Scientist: The site includes the serine of the Asp-Ser-Leu motif, where acyl carrier proteins normally carry their phosphopantetheine arm. Our target is an acyl carrier protein from Coriobacteriaceae: MERTEMLEKVAEVAADVLGINQDDITEATTFDDLDADSLDRLQLVTAFEDEFDIEIPEDRLLAISSVGDALDAIEAAQEA

The starting design is a 71-residue minibinder: SNNSPSSRDRRRDERLVKKFVRVMVLLIEKAKDSGNPEIIEEIKKFFDRFAKRFPHLLPRAIRLLKKKLSQ

Here is the predicted structure of the unmutated complex.
Amino acid sequence: MERTEMLEKVAEVAADVLGINQDDITEATTFDDLDADSLDRLQLVTAFEDEFDIEIPEDRLLAISSVGDALDAIEAAQEA
Amino acid sequence: SNNSPSSRDRRRDERLVKKFVRVMVLLIEKAKDSGNPEIIEEIKKFFDRFAKRFPHLLPRAIRLLKKKLSQ
Repeated sequence: MERTEMLEKVAEVAADVLGINQDDITEATTFDDLDADSLDRLQLVTAFEDEFDIEIPEDRLLAISSVGDALDAIEAAQEA
Repeated sequence: SNNSPSSRDRRRDERLVKKFVRVMVLLIEKAKDSGNPEIIEEIKKFFDRFAKRFPHLLPRAIRLLKKKLSQ
């Protein structure tokens, strides 16, 4: 999957989980910018795992701070 | 059918409980290794937020957490 296509899907999922508009989400957007607390991030990662049919290890989950970090985690999980 | 709304809710709930417990175990291990009080506060906040948002999952999460920590 192309990274641009992945970003669009991640933004859509994030918007749905957080109840926000997906239009301004970029790779540089942090989850702090989106007011996502630790539980919101757990819910986000769970949603990404379901969307992409992957498993993201919990130690990598804790390292996710930005949308770009989430894309990196998804790519790594798809390649495994 | 297997994909009824209640069936999908159950699968989502199981994934959420499993991931929550795995993160809790990892954070507890990190706190034990470092002795960093900030990690302990992170654990407390994470647990309290889960309990507040998903009170119906909490008994299952606690049972699984106790099992993992006793191994």

How do they meet?

Colleague: The binder lays two helices across a stretch of the target running from D37 to L62, where leucines sit among acidic residues. All the structures and binding effects here come from computation, not measurement.

Scientist: With the starting design as the reference, what does F54→S do?

Colleague: The binder's F54 sits in a loop and rests against target Q43. The variant is expected to be a weaker binder. Serine hardly reaches Q43, so it probably leaves bare a surface that the ring covers.

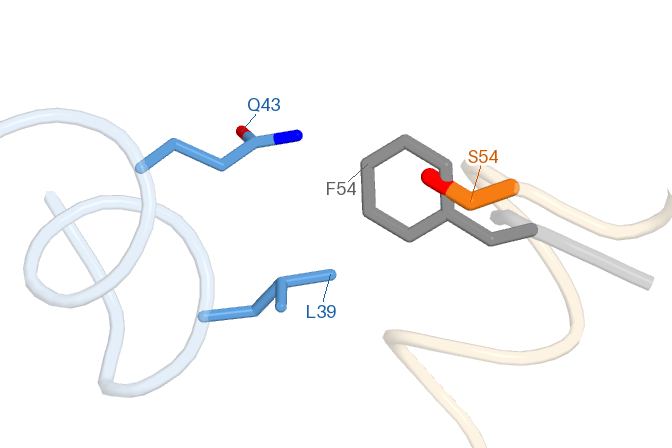
F54→S near target L39 and Q43, with the old side chain gray, the new one orange and target residues blue. In every panel, a dashed line is a polar contact in that particular model; the text follows the consensus of the predictions, so the two can differ.

Scientist: What about K19→R, on the binder's first helix?

Colleague: K19 lies against target L42, E49 and L61, forms a salt bridge with E49 and hydrogen-bonds to the backbone of I56. With arginine, a much weaker binder is expected. No reliable pose emerges, but since the charge is unchanged, the longer side chain and its broad tip may fit poorly.

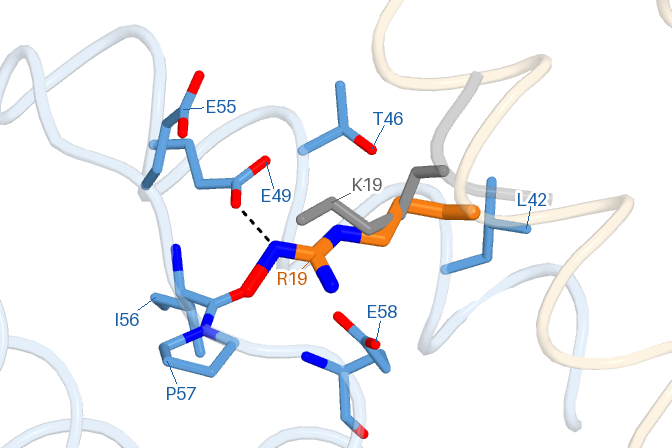
K19→R with target L42, E49, I56 and E58.

Scientist: And K19→M?

Colleague: This replaces the lysine that reaches target E49 and I56 with an uncharged chain of similar shape. It is expected to be a far weaker binder, and its placement is uncertain. Methionine cannot donate a side-chain hydrogen bond, which suggests that packing alone is insufficient here.

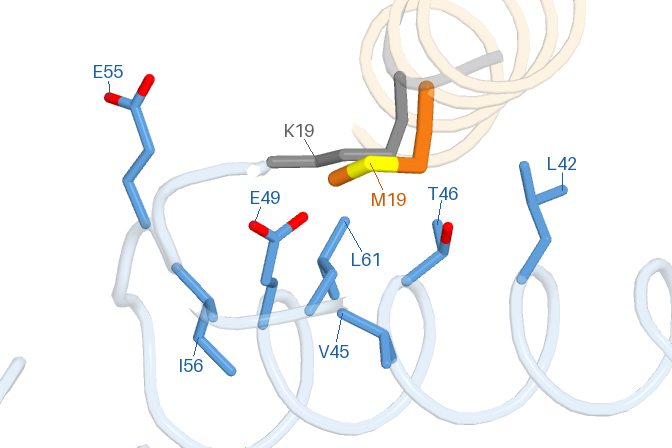
K19→M with target L42, E49, I56 and L61.

Scientist: What happens with L16→D?

Colleague: L16, on the first helix, touches target L42. Aspartate is expected to make a much weaker binder. There is no dependable pose to inspect, but a negative charge seems ill suited to facing a leucine on an already acidic surface.

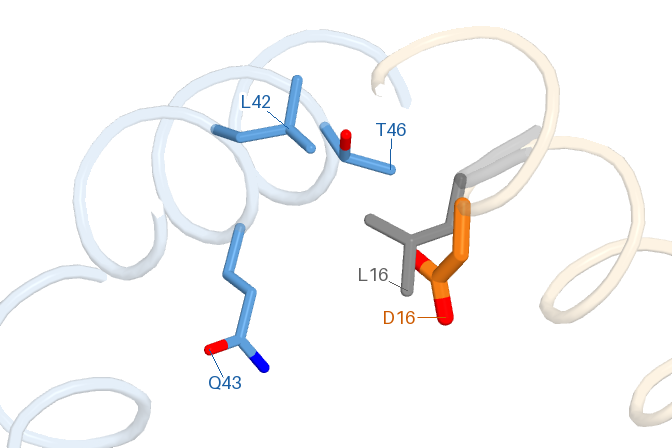
L16→D, laid onto the earlier design's pose, near target L42, Q43 and T46.

Scientist: How does K19→H fare?

Colleague: It puts a ring in place of the lysine that bonds to target E49 and I56. The design is expected to be about as strong a binder, so the reference stays. Histidine still touches target L42, E49 and L61 and hydrogen-bonds to E49, though binder F20 loses L42. A well-fitting hydrogen-bond donor may matter more here than a full charge.

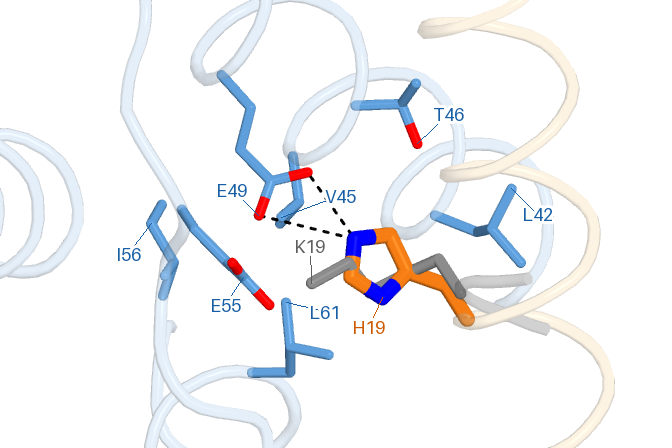
K19→H with target L42, E49, I56 and L61.

Scientist: On the second helix, what does R49→V do?

Colleague: The binder's R49 forms a salt bridge with target D37 and leans on L39. This step is expected to give a weaker binder. Valine keeps the L39 contact, while binder R53 takes up the bridge to D37. A short, branched, nonpolar residue may suit neither the helix nor this polar edge.

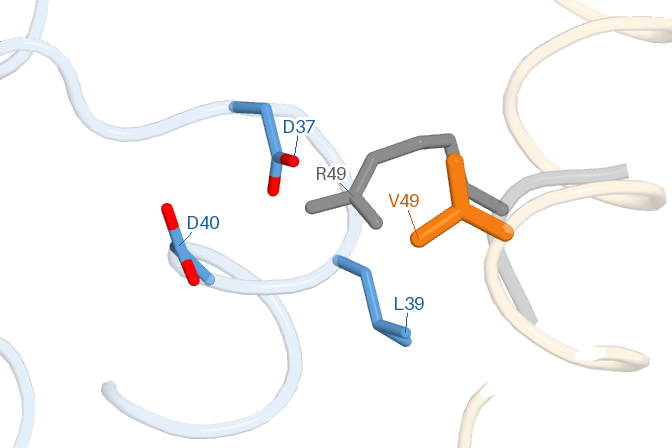
R49→V beside target D37, L39 and D40.

Scientist: And F46→Y?

Colleague: F46, also on the second helix, covers target S38, L39 and L42. Predicted binding is essentially unchanged, and the substitution is not kept. Tyrosine touches only S38, while binder R49 gains contact with D37 and a hydrogen bond to S38, perhaps offsetting the loss.

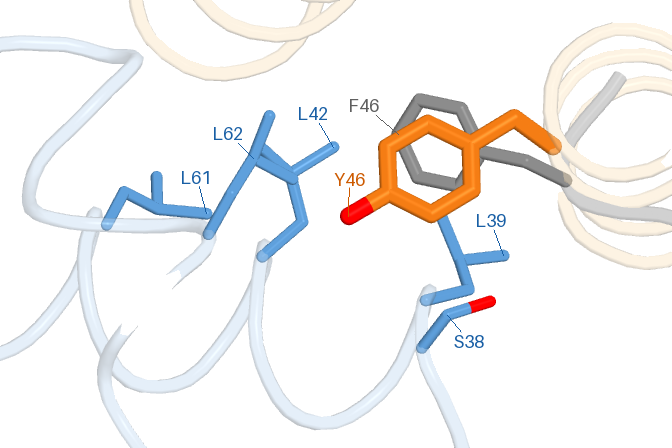
F46→Y near target S38, L39 and L42.

Scientist: Suppose L27→V and F46→K come together?

Colleague: L27, on the first helix, only grazes target L62, whereas F46 lies over S38, L39 and L42. The pair is expected to make a far weaker binder, with no trustworthy pose. Placing a charge against the target's leucines is a plausible cause, though the two substitutions cannot be separated.

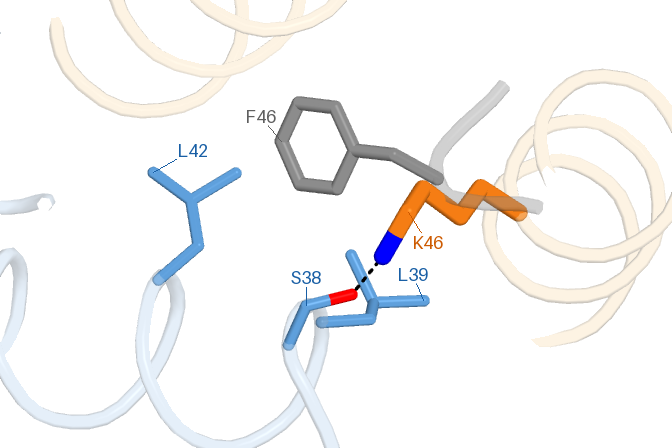
F46→K near target S38, L39 and L42.

Scientist: What about R49→Q?

Colleague: Again this replaces the arginine that meets target D37 and L39. The result is expected to be a stronger binder, and it becomes the reference. Glutamine keeps L39 and gives up the salt bridge, so the contacts do not explain the gain. Compared with valine, it is more polar and more comfortable in a helix, which may help.

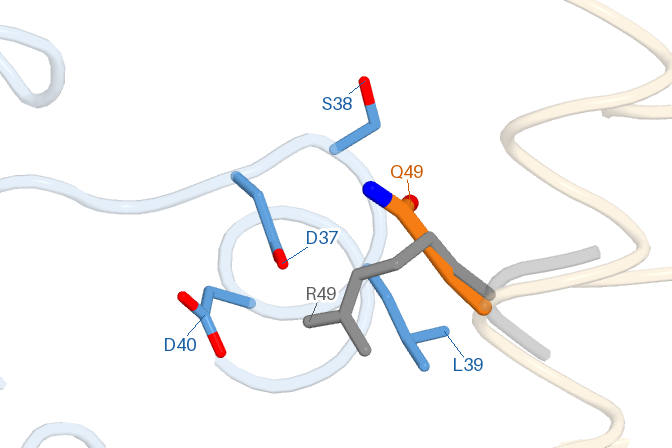
R49→Q with target D37, S38, L39 and D40.

Scientist: From there, what do F46→S and R53→E do?

Colleague: F46 covers target S38 and nearby leucines. R53, on the second helix, now bridges target D37 and D40, touches L39 and hydrogen-bonds to Q43. A much weaker binder is expected, and it cannot be placed with confidence. Lost nonpolar packing and repulsion from the aspartates could both contribute.

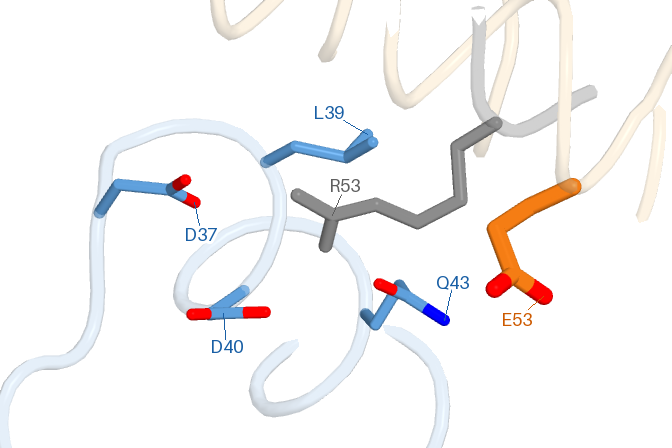
R53→E with target D37, L39, D40 and Q43.

Scientist: How about L26→F with Q49→N?

Colleague: L26, on the first helix, sits against target E58, D59 and L62, and Q49 against L39. This variant is expected to be a weaker binder. Both new residues keep those partners, while binder R15 loses its packing and salt bridge with target E49. The contacts do not reveal which substitution is responsible.

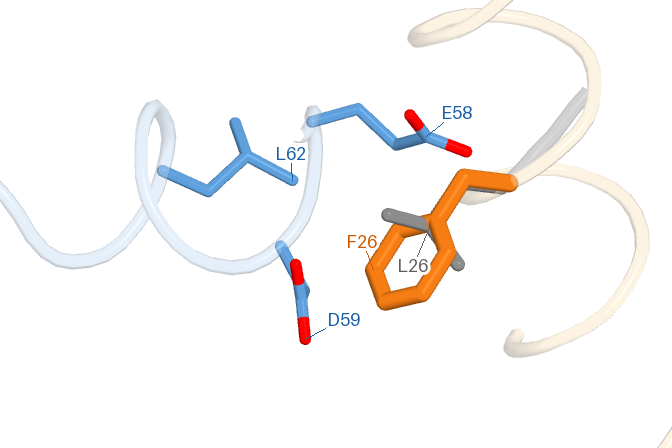
L26→F beside target E58, D59 and L62.

Scientist: And R15→A with L26→Y?

Colleague: R15, on the first helix, touches target T46 and forms salt bridges with E49 and D50, while L26 meets E58, D59 and L62. Together the substitutions are expected to give a stronger binder, and both join Q49 in the reference. Alanine scarcely reaches T46, and tyrosine keeps the leucine's partners. Binder L16, K19 and V23 gain packing against target Q43, E49 and L62, respectively. The helix may settle more snugly, but neither change can take the credit alone.

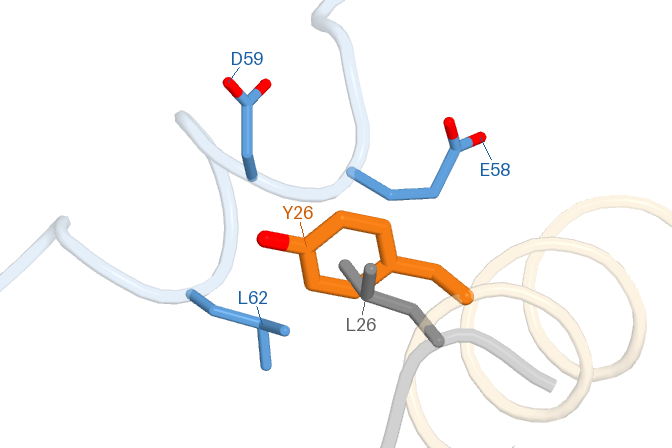
L26→Y beside target E58, D59 and L62.

Scientist: What follows from K19→R plus F20→W?

Colleague: K19 now touches target L42, T46, E49 and L61, bridges E49 and E58, and bonds to the I56 backbone. Its neighbour F20 rests on L42. The design is expected to be a far weaker binder. Arginine preserves the polar bonds but loses T46 and L61, tryptophan stays on L42, and binder V23 loses E58. The added bulk may disturb the fit, consistent with the result for arginine alone.

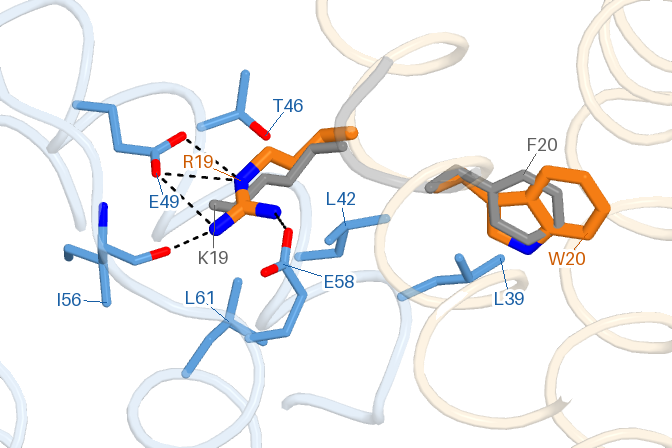
K19→R and F20→W with target L42, T46, E49, E58 and L61.

Scientist: What does E42→Q do?

Colleague: The binder's E42, on the second helix, only brushes target L62. A binder of similar strength is expected, so the reference is unchanged. Glutamine is just as marginal, suggesting that this charge lies too far out to matter much.

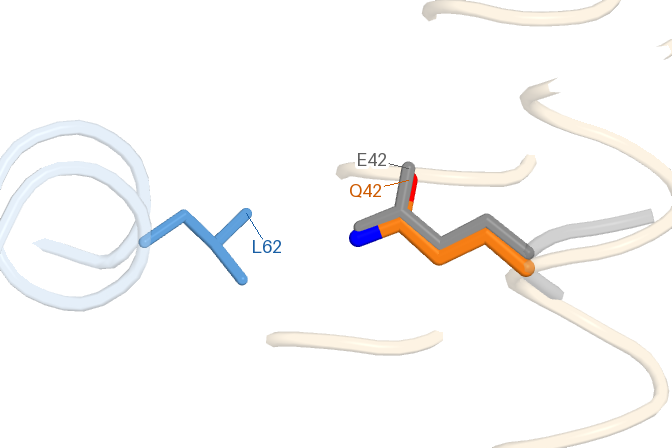
E42→Q near target L62.

Scientist: And L16→I together with V23→A?

Colleague: Both are on the first helix, where L16 now meets target Q43 and T46, and V23 meets E58 and L62. The expectation is a much weaker binder. Isoleucine makes only glancing contact with L42 and T46, as does alanine with E58 and L62. Either change, or both, probably leaves gaps beneath the helix, even though the residues remain nonpolar.

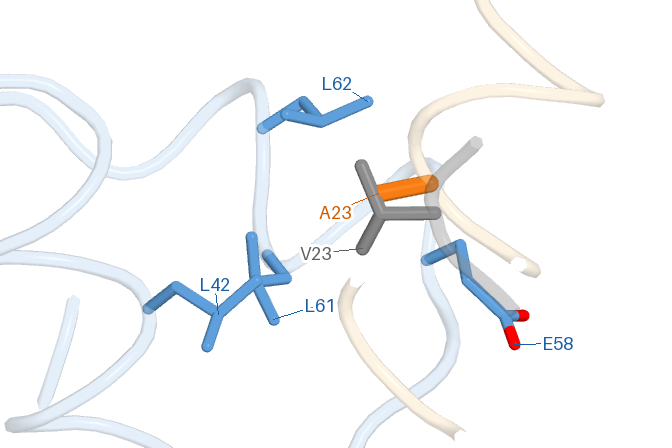
V23→A with target L42, E58, L61 and L62.

Scientist: What about R53→E by itself?

Colleague: The arginine engages target D37, D40, L39 and Q43. Reversing its charge is expected to produce a far weaker binder. Glutamate retains only the L39 contact. It loses the salt bridges and the hydrogen bond, and likely repels the aspartates as well.

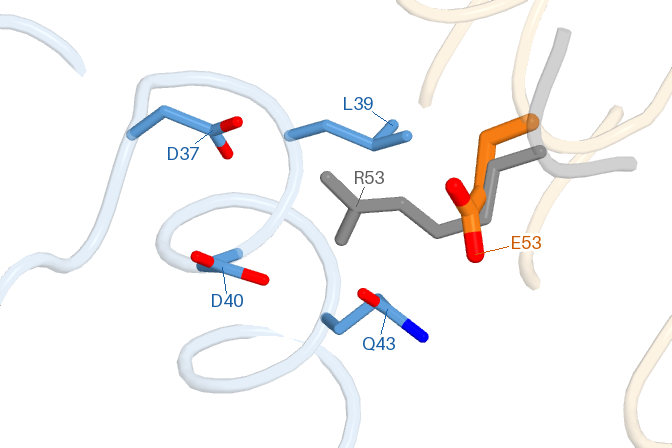
R53→E beside target D37, L39, D40 and Q43.

Scientist: How does F46→L turn out?

Colleague: The ring in the reference still spans target S38, L39 and L42. With leucine, the design is expected to be a stronger binder, and this step is carried forward. Leucine keeps S38 and L39 but not L42. Binder Q49 gains contact with target D37, while V23 loses L62. A smaller nonpolar residue may let the second helix seat better, though the contacts alone do not settle it.

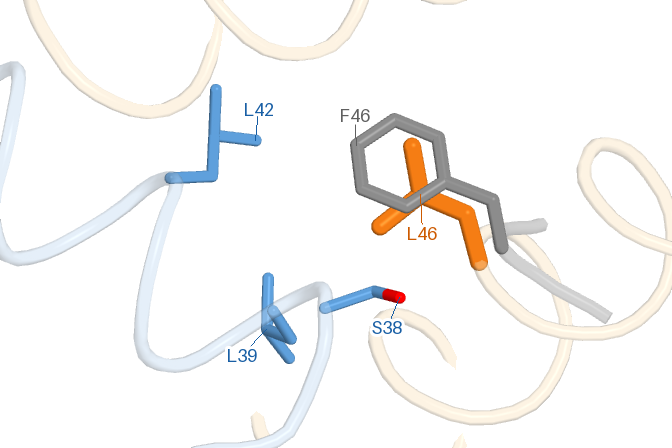
F46→L near target S38, L39 and L42.

Scientist: What about its neighbour, K45→F?

Colleague: The binder's K45 hardly touches target S38. Here a weaker binder is expected. Phenylalanine lies against target D37, but binder Q49 loses both its D37 contact and a hydrogen bond to the L39 backbone, and K19 loses T46. The ring seems to displace a polar partner better suited to that aspartate.

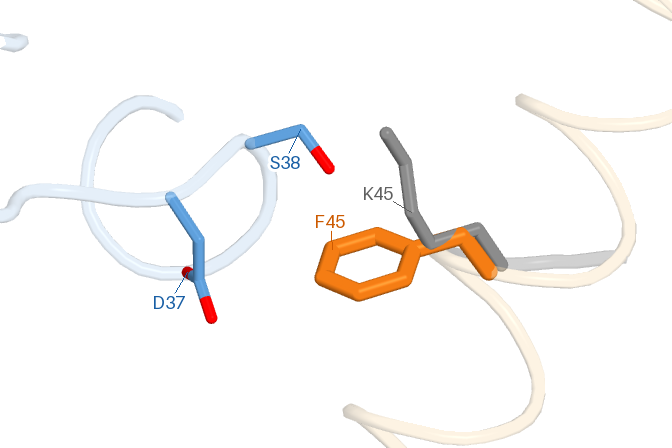
K45→F near target D37 and S38.

Scientist: And R53→M?

Colleague: This puts a neutral chain where arginine meets target D37, D40, L39 and Q43. It is expected to be a much weaker binder. Methionine holds only L39, while binder V23 gains L42 and K19 loses T46. Since neutral and negative replacements both fare badly, the arginine's polar bonds probably matter in their own right.

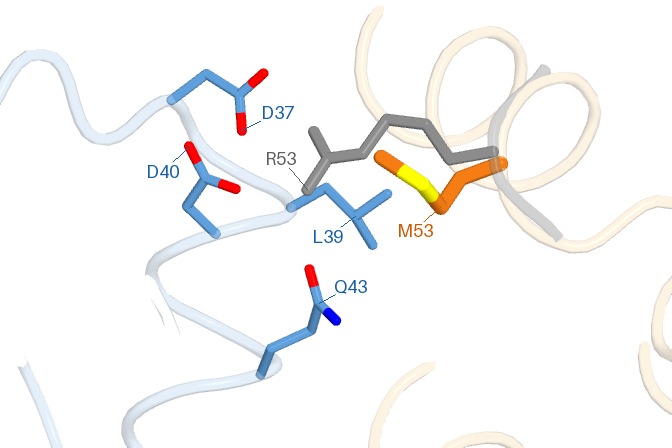
R53→M with target D37, L39, D40 and Q43.

Scientist: Which design comes out best overall?

Colleague: The one carrying R15→A, L26→Y, F46→L and R49→Q. It is expected to be a far stronger binder than the starting design, and its interface is modelled with confidence. Its sequence is: SNNSPSSRDRRRDEALVKKFVRVMVYLIEKAKDSGNPEIIEEIKKLFDQFAKRFPHLLPRAIRLLKKKLSQ

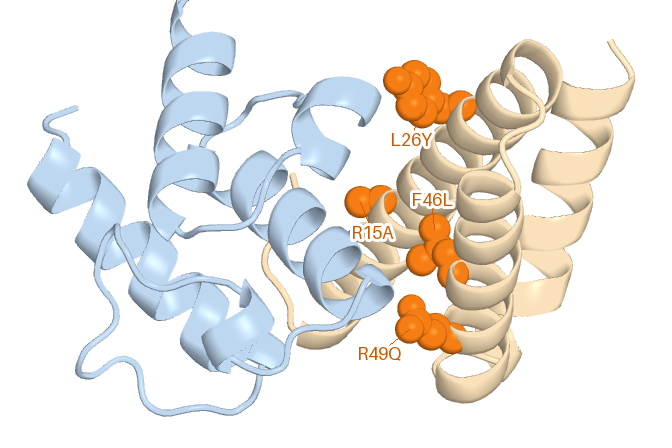
The final complex, with the target pale blue, the binder pale orange and the side chains that differ from the start as orange spheres.

Scientist: So what does this target want from a binder?

Colleague: The predictions favor nonpolar cover for its leucines, flanked by precisely placed polar anchors. One anchor is binder R53, which bridges target D37 and D40 and hydrogen-bonds to Q43. The other is K19, which reaches target E49, E58 and the I56 backbone. Of its replacements, only histidine holds level.

Around them, binder L16 and F20 cover target L42, while L46, F50 and F54 gather around L39. Binder V23, Y26 and L27 line the patch formed by target E58, D59 and L62, and R22 pairs with E55 and E58. At binder position 46 the predictions prefer leucine to phenylalanine, and at 49 they prefer glutamine to arginine or valine.

They disfavor arginine or methionine at 19, glutamate or methionine at 53, aspartate at 16, serine at 54, phenylalanine at 45, and loosening the packing at 16 and 23 together. Nor does this acidic surface reward every positive charge: the best design gives up two salt-bridging arginines, so the position and fit of a charge appear to count for more than the total.